Client: The target is Nucleotide modification associated domain-containing protein: MEEMIKATEETSIAALASPAHDFTEIVKGMIETFVKKNHDYGNSFERSCNEEGLAAARIRLGDKWLRFKKLSKGEEALVKDESIRDTLLDMANYCVMTVMWMDNQKKCDNA

The starting minibinder is: SDEDEALEAELVAQLSPADREIYYRMKERGVFGWDLSSPSPAISPEVDRLVRRIIAELFGEPVQ

Predicted structure:
């Protein structure tokens, strides 16, 4: 019984390993970007959220969304694949930083 | 490039006057440096090492 349960768990882990690996590699890339950009540009996005609230996030995400809509149309998508990827990763990074800012505001509110 | 400038102009034109002011304040603060397309300063071995150390610690991987 214990060996059968363990084998079932290992089969489930194996089935999820490749997609989880792919997801993890993208997240590692986002962490690399975060560390480098934080070093080069400081906490400029967090400061803008402090001053402008969620409008800072809305403007950056809206900007990237409009760019994605244009790049993803028709035959442009076939030749702009790398630019689309970068636009999507920019959006993901701004989303994560916005959530980090929101979570930090809750800590300050509860302190 | 001319394409990037045209896209920026279109995006700014779609902003309300209030949001346009916020947009330019964020640009002045260096927020747009967070874009992947923005240049990074000269390569720093210290930052590369820091990145690799952080990845190794978070994911249990060897430092490269």
């Amino acid at each position: 019984m214990e060996e059968m349960i363990k084998a079932t768990e290992e089969t489930s882990i194996a089935a999820l390993a490749s997609p989880a690996h792919d997801f993890t590699e993208i997240v590692k890339g986002m962490i690399e970007t975060f560390v480098k950009k934080n070093h080069d540009y400081g906490n400029s996005f967090e400061r803008s959220c402090n001053e402008e609230g969620l409008a800072a996030a809305r403007i950056r995400l809206g900007d990237k969304w409009l760019r994605f809509k244009k790049l993803s149309k028709g035959e442009e998508a076939l030749v702009k694949d790398e630019s689309i990827r970068d636009t999507l990763l920019d959006m993901a990074n701004y989303c994560v930083m916005t959530v980090m800012w929101m979570d930090n505001q809750k800590k300050c509110d509860n302190a | 490039s001319d394409e990037d400038e045209a896209l920026e102009a279109e995006l700014v034109a779609q902003l309300s006057p209030a949001d346009r002011e916020i947009y330019y304040r964020m640009k002045e603060r260096g927020v747009f440096g967070w874009d992947l397309s923005s240049p990074s300063p000269a390569i720093s071995p210290e930052v590369d090492r820091l990145v690799r150390r952080i990845i190794a610690e978070l994911f249990g991987e060897p430092v490269q």

All structures and binding effects here are computed, not measured.

Take Leu7Glu, Asp19Ile and Ser38Gln. Binder Leu7 rests on target Arg67 and Lys70, Asp19 pairs with Arg58, and Ser38's backbone hydrogen-bonds to Lys37. Is the predicted effect on affinity positive, negative or null?

Consultant: Strongly negative. No reliable bound arrangement emerges, so the new contacts are unknown. Losing the Arg58 salt bridge may contribute, but the starting design remains the running best.

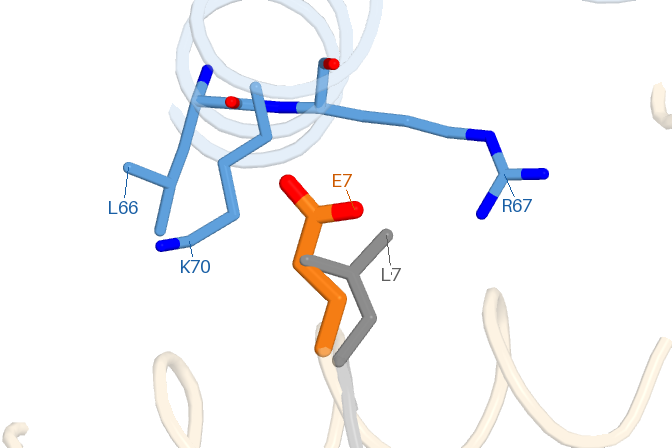
Leu7Glu near target Leu66, Arg67 and Lys70, overlaid on the earlier pose, with old side chains gray, new ones orange and target residues blue. Here and below, any dashes link polar atoms that lie close in one sampled model; the text goes by what most predictions agree on, which may be fewer bonds.

Client: Next are Val31Ala, Phe32Tyr and Leu36Phe, in the binder's loop. Val31 touches target Ser44, Phe45 and Arg60; Phe32 touches Arg60; Leu36 nestles among Thr33, Asp86, Leu89 and Asp90. What's the predicted effect on binding?

Consultant: Negative. Ala31 keeps only target Ser44, Tyr32 stays on Arg60, and Phe36 leaves the leucine's site to graze Arg67. That site may not accommodate a ring.

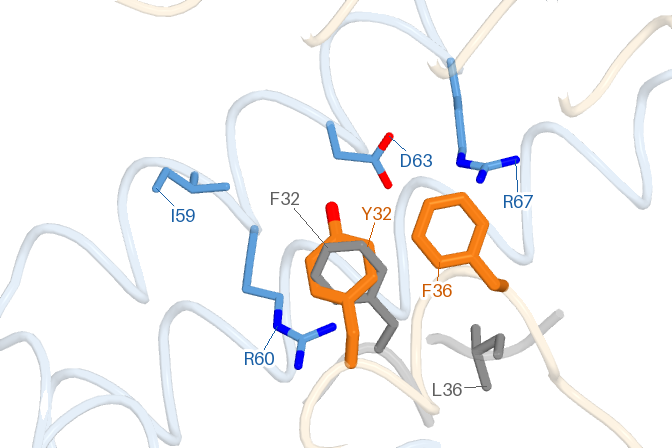
Leu36Phe and Phe32Tyr near target Arg60 and Arg67, with the old binder overlaid on the new pose.

Client: Binder Tyr23 leans on target Ile59, Met26 on Ser48, Ala56 and Arg60, and Ile55 on Lys28 and Ile31. How do the predictions categorise Tyr23Trp, Met26Asp and Ile55Lys: affinity-enhancing, affinity-reducing or affinity-neutral?

Consultant: Affinity-reducing. Trp23 adds contact with target Asp63, but Asp26 only hydrogen-bonds to Ser48, and Lys55 hardly reaches Lys28. Replacing hydrophobic packing with charges probably accounts for the loss.

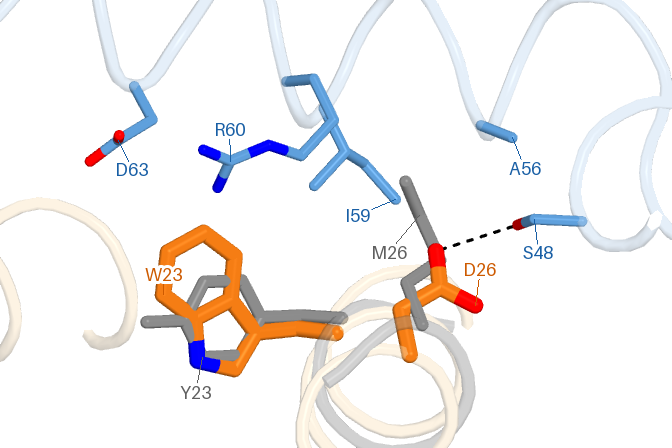
Met26Asp and Tyr23Trp near target Ser48, Ala56, Ile59 and Asp63.

Client: Binder Leu11, in the first helix, touches target Asp63 and Leu66, while Pro41, in the loop, touches Asp40. Is predicted binding gained or reduced with Leu11Tyr and Pro41Lys?

Consultant: Gained, making this the running best. Tyr11 keeps the leucine's contacts, extends over target Ile59 and Gly62, and hydrogen-bonds to Ile59's backbone. Lys41 adds a backbone hydrogen bond to Asp40 and packing against Tyr41. Both enlarge the interface, so either could be responsible.

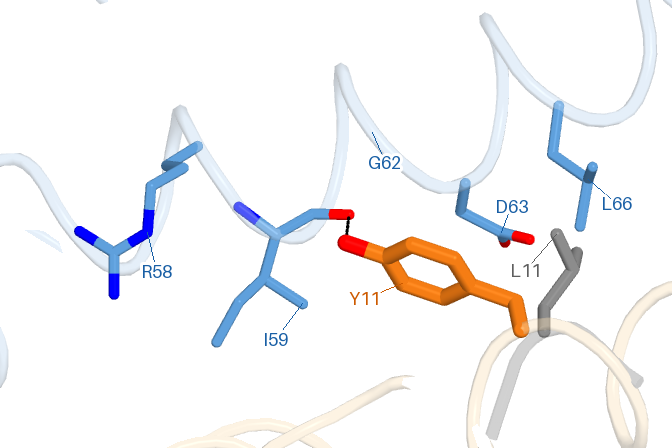
Leu11Tyr near target Ile59, Gly62, Asp63 and Leu66.

Client: Now Glu10Asn, Gly33Lys and Asp35Thr. Binder Glu10 pairs with target Lys70, Gly33's backbone bonds to Lys37, and Asp35 forms salt bridges with Arg60 and Lys64. Is this variant predicted to lose affinity?

Consultant: Yes, a great deal. Asn10 only brushes target Leu66, and Lys33 lies on Tyr41 without the Lys37 bond. Thr35 hydrogen-bonds to Lys64 and Asp90, but neutral groups probably substitute poorly for acids among these positive charges.

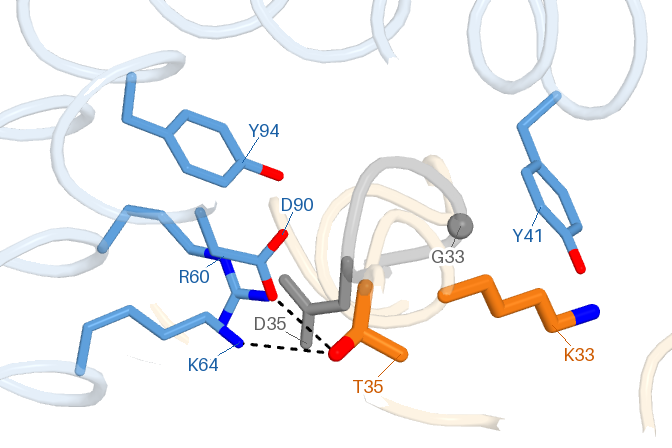
Asp35Thr and Gly33Lys near target Tyr41, Arg60, Lys64 and Asp90.

Client: Consider Leu7Thr, Phe32Ile and Leu58Ala. Binder Leu7 covers target Arg67 and Lys70, Phe32 lies against Arg60, and Leu58 skims Ile31. Is the expected effect on affinity positive, negative or null?

Consultant: Negative. Thr7 touches target Leu66 and Arg67 but misses Lys70, Ile32 nearly loses Arg60, and Ala58 has no lasting contact. Smaller side chains likely cover less of the long arginine and lysine stems.

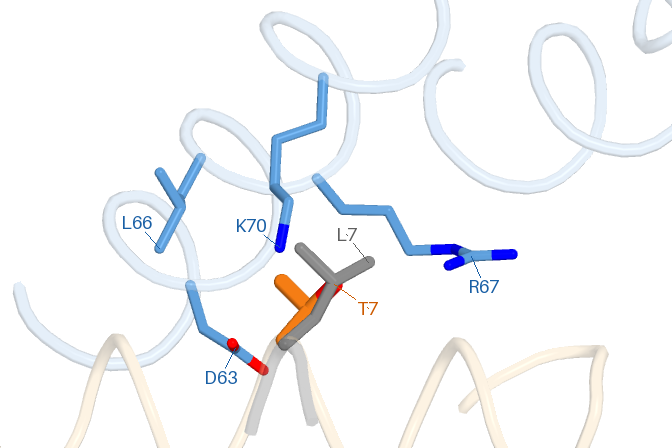
Leu7Thr near target Leu66, Arg67 and Lys70.

Client: Binder Glu3 pairs with target Lys80, Ser40 grazes Asp40, and Asp48 pairs with Lys36. How are Glu3Leu, Ser40Leu and Asp48Glu predicted to affect binding?

Consultant: Positively, and all join the running best. Leu40 settles against target Lys36 and Lys37, whose hydrocarbon stems suit a leucine. Glu48 keeps the Lys36 salt bridge, though near the like-charged Glu32, and Leu3 gives up Lys80 to skim Leu71. Leu40's packing is a plausible cause, but it isn't isolated.

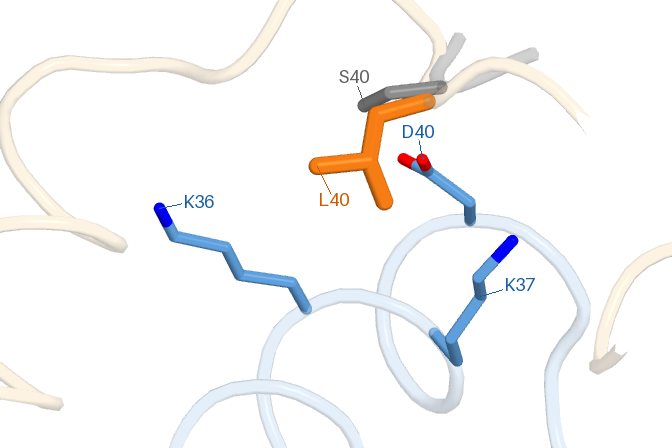
Ser40Leu near target Lys36, Lys37 and Asp40.

Client: Then Leu40Phe, Glu48Pro and Leu58Phe. Binder Leu40 rests on those target lysines, Glu48 pairs with Lys36, and Leu58 just reaches Ile31. Is the modelled change affinity-enhancing, affinity-reducing or affinity-neutral?

Consultant: Affinity-reducing. Phe40 touches the same lysines, while Pro48 and Phe58 make no consistent target contact. Proline removes the salt bridge and may also disturb the binder's third helix.

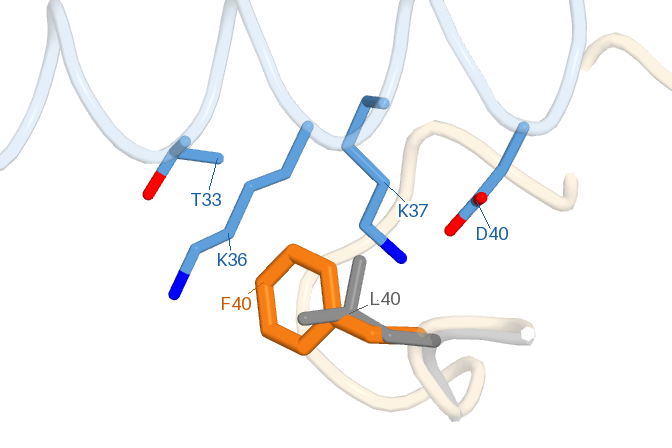
Leu40Phe near target Lys36 and Lys37.

Client: Binder Asp19 pairs with target Arg58; Arg29 pairs with Glu52 and touches Ser48 and Glu51; Gly30 lightly meets Tyr41 and Ser44. Is computed binding gained or reduced with Asp19Ile, Arg29Tyr and Gly30Val?

Consultant: Greatly reduced, with no dependable pose to inspect. Both Asp19Ile variants behave this way, suggesting the Arg58 pairing matters, although losing Arg29's charge or Gly30's flexibility could also contribute.

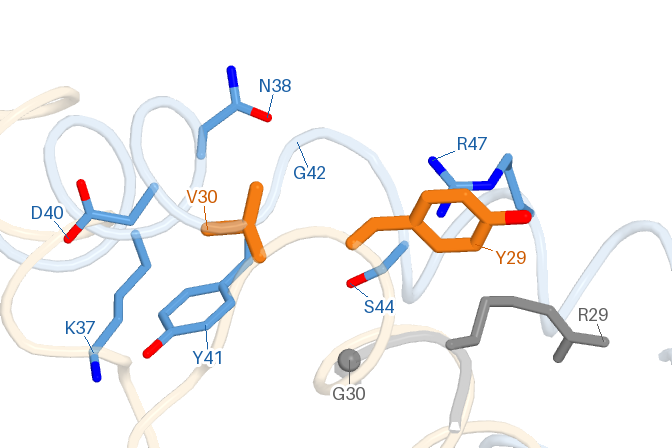
Arg29Tyr and Gly30Val near target Tyr41, Ser44 and Arg47, overlaid on the earlier pose.

Client: What about Met26Leu, Val47Ala and Leu50Glu? Binder Met26 touches target Ser48, Ala56, Ile59 and Arg60, Val47 touches Lys36 and His39, and Leu50 touches Val35. Does the variant lose predicted affinity?

Consultant: No, it gains, and becomes the running best. Leu26 keeps target Ala56, Ile59 and Arg60, while Ala47 and Glu50 retain their predecessors' partners. Elsewhere, binder Ser44 now hydrogen-bonds to target His39, and Trp34 reaches Tyr41. The loop may seat better, though the mutated residues' own contacts don't explain the gain.

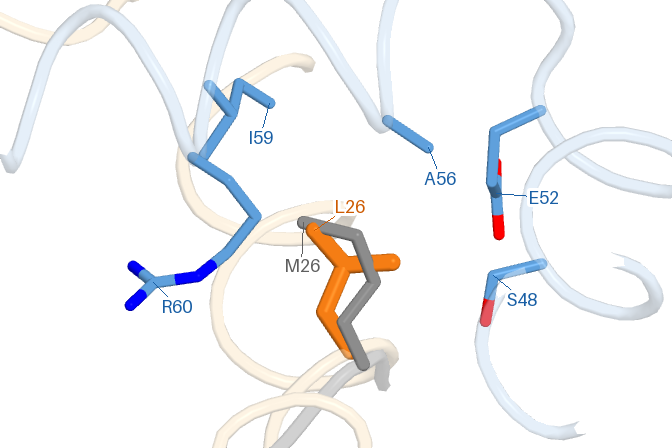
Met26Leu near target Ala56, Ile59 and Arg60.

Client: Binder Ser44 has that bond to target His39, and Glu48 pairs with Lys36. Is the predicted effect of Ser44Tyr and Glu48Trp on affinity positive, negative or null?

Consultant: Negative. The rings still contact target His39 and Lys36 respectively, but the hydrogen bond and salt bridge disappear. Bulk apparently cannot replace polar pairing here.

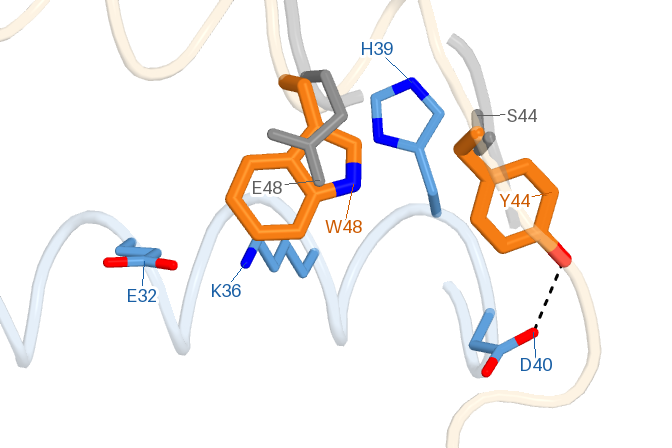
Ser44Tyr and Glu48Trp near target Lys36 and His39.

Client: Next, Arg29Asn, Trp34Gly and Leu40Pro. Binder Arg29 pairs with target Glu52, and Leu40 lies on Lys36 and Lys37. Trp34 sits among Phe34, Lys37, Asn38, Tyr41, Tyr94 and Met97, hydrogen-bonding to target Ser44. What's the expected effect on binding?

Consultant: Negative, strongly so. Asn29 hydrogen-bonds to target Ser48 and Glu51 but forms no salt bridge, Pro40 loses the lysines, and Gly34 scarcely touches anything. Emptying the tryptophan's aromatic-rich pocket is probably the main cost.

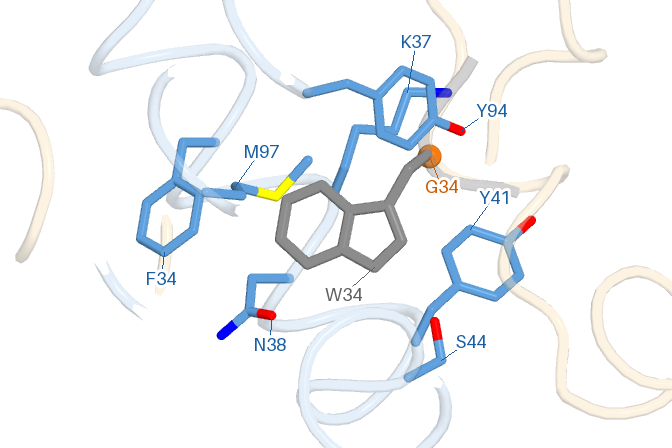
Trp34Gly near target Phe34, Tyr41, Tyr94 and Met97.

Client: Suppose Trp34Gly comes with Tyr11Phe and Arg29Asp. Binder Trp34 fills that pocket, Tyr11 bonds to target Ile59's backbone, and Arg29 pairs with Glu52. Do the predictions call this affinity-enhancing, affinity-reducing or affinity-neutral?

Consultant: Sharply affinity-reducing. Phe11 preserves the packing but not the hydrogen bond, Asp29 brings a negative charge beside target Glu51, and Gly34 has no stable contact. Repulsion may compound the empty pocket.

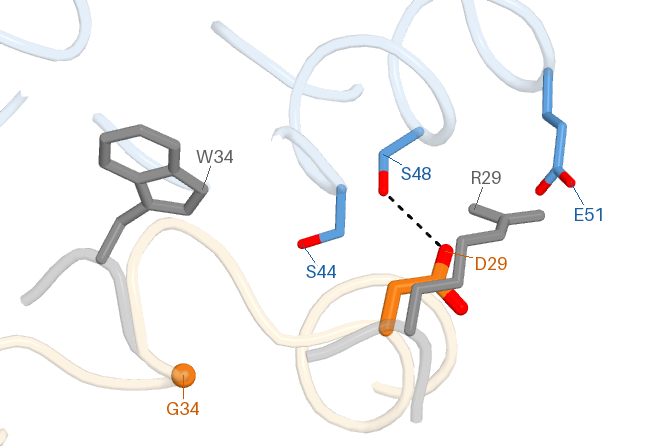
Trp34Gly and Arg29Asp near target Ser44, Ser48 and Glu51, with the old binder overlaid on the new pose.

Client: Binder Leu26 fits against target Ala56, Ile59 and Arg60, and Phe32 also meets Arg60. Is predicted binding gained or reduced with Leu26Phe and Phe32Asp?

Consultant: Much reduced. Phe26 shifts toward target Ser48 and Glu52, and Asp32 makes a backbone bond to target Ser44; both leave Arg60. Binder Arg29 trades Glu52 for Glu51, perhaps crowded by the new ring.

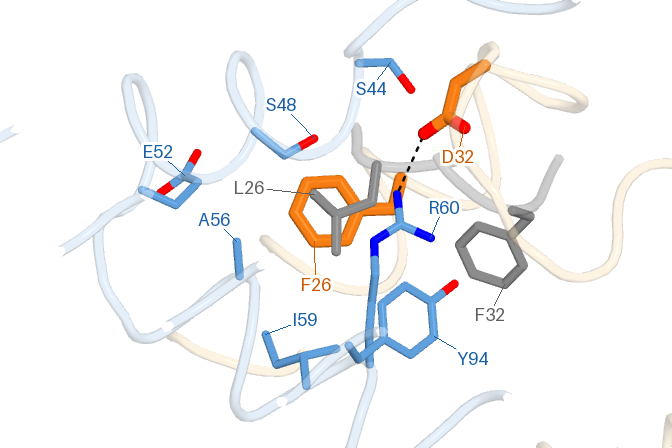
Leu26Phe and Phe32Asp near target Ser44, Ser48, Glu52 and Arg60.

Client: Now combine Leu26Phe with Asp35Asn and Pro39Glu. Binder Leu26 has those same contacts, Asp35 pairs with target Arg60 and Lys64, and Pro39's backbone bonds to Tyr41. Is affinity expected to be lost?

Consultant: Yes, heavily. Phe26 again meets target Glu52 as Arg29 loses it, supporting the crowding explanation. Asn35 replaces the salt bridges with neutral hydrogen bonds, and Glu39 finds no regular partner. Each could contribute.

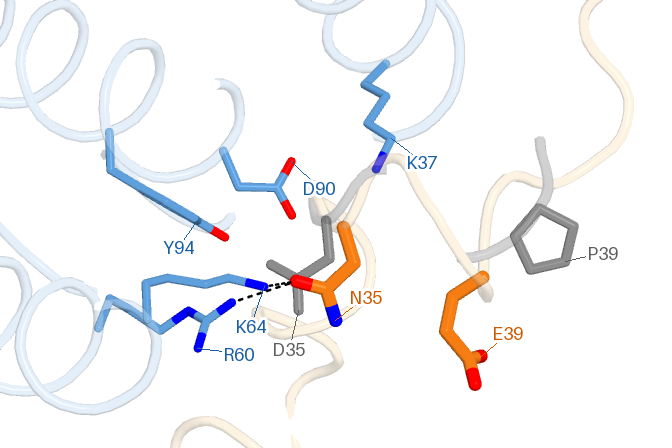
Asp35Asn and Pro39Glu near target Lys37, Arg60 and Lys64.

Client: Take Tyr23Phe, Pro39Tyr and Phe59Tyr. Binder Tyr23 touches target Ile59, Pro39 bonds to Tyr41, and Phe59 covers Thr24, Lys28 and Ile31. Is the predicted effect on affinity positive, negative or null?

Consultant: Strongly negative. Phe23 keeps target Ile59, but Tyr59 loses Ile31, and Tyr39 merely brushes Lys36 and Lys37. Binder Lys41 also loses contact with target Tyr41. Proline's rigidity may hold this stretch of loop in position.

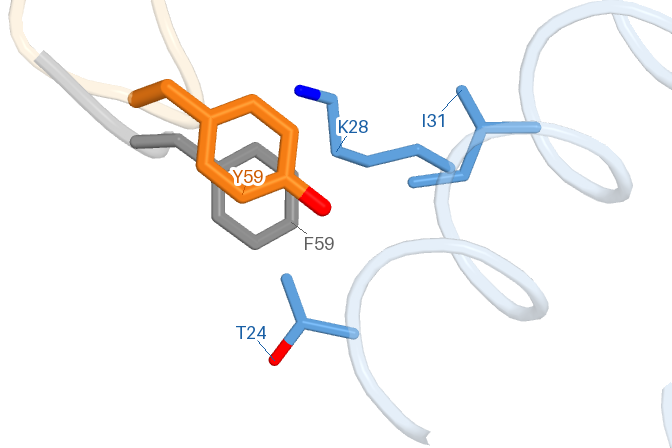
Phe59Tyr near target Thr24, Lys28 and Ile31.

Client: Which design is best overall?

Consultant: The one carrying Glu3Leu, Leu11Tyr, Met26Leu, Ser40Leu, Pro41Lys, Val47Ala, Asp48Glu and Leu50Glu. It is predicted to bind far better than the start, with a confidently modelled interface. Its sequence is: SDLDEALEAEYVAQLSPADREIYYRLKERGVFGWDLSSPLKAISPEAEREVRRIIAELFGEPVQ

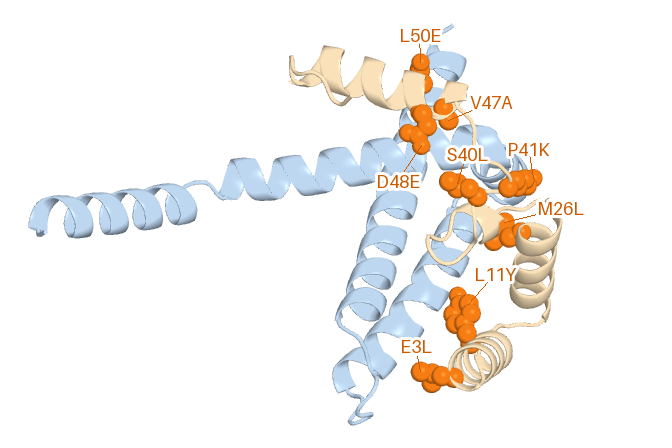
The final complex, with the target pale blue, the binder pale orange and side chains differing from the start as orange spheres.

Client: What does this target want from a binder?

Consultant: The predictions favor a loop with Trp34 in the pocket around target Phe34, Tyr94 and Met97, an acidic Asp35 facing Arg60 and Lys64, and Leu36 against Leu89. Alongside these, they favor keeping binder Val31, Phe32, Gly33 and Pro39, with Leu40 on the target's lysine stems, Lys41 by target Asp40, and a small polar residue at 44 for His39.

On the helices, they favor Tyr11 and a medium-sized hydrophobic residue at 26 around target Ile59, Leu7 against Arg67 and Lys70, and hydrophobic Ile55 and Phe59 on Ile31. Charges should be complementary: binder Glu10 with target Lys70, Asp19 with Arg58, Arg29 with Glu52, and Glu48 with Lys36.

They argue against emptying the tryptophan pocket, neutralising or reversing those charges, replacing Pro39, or putting a ring at binder positions 26 or 36. Because every variant combines mutations, each individual preference remains an inference.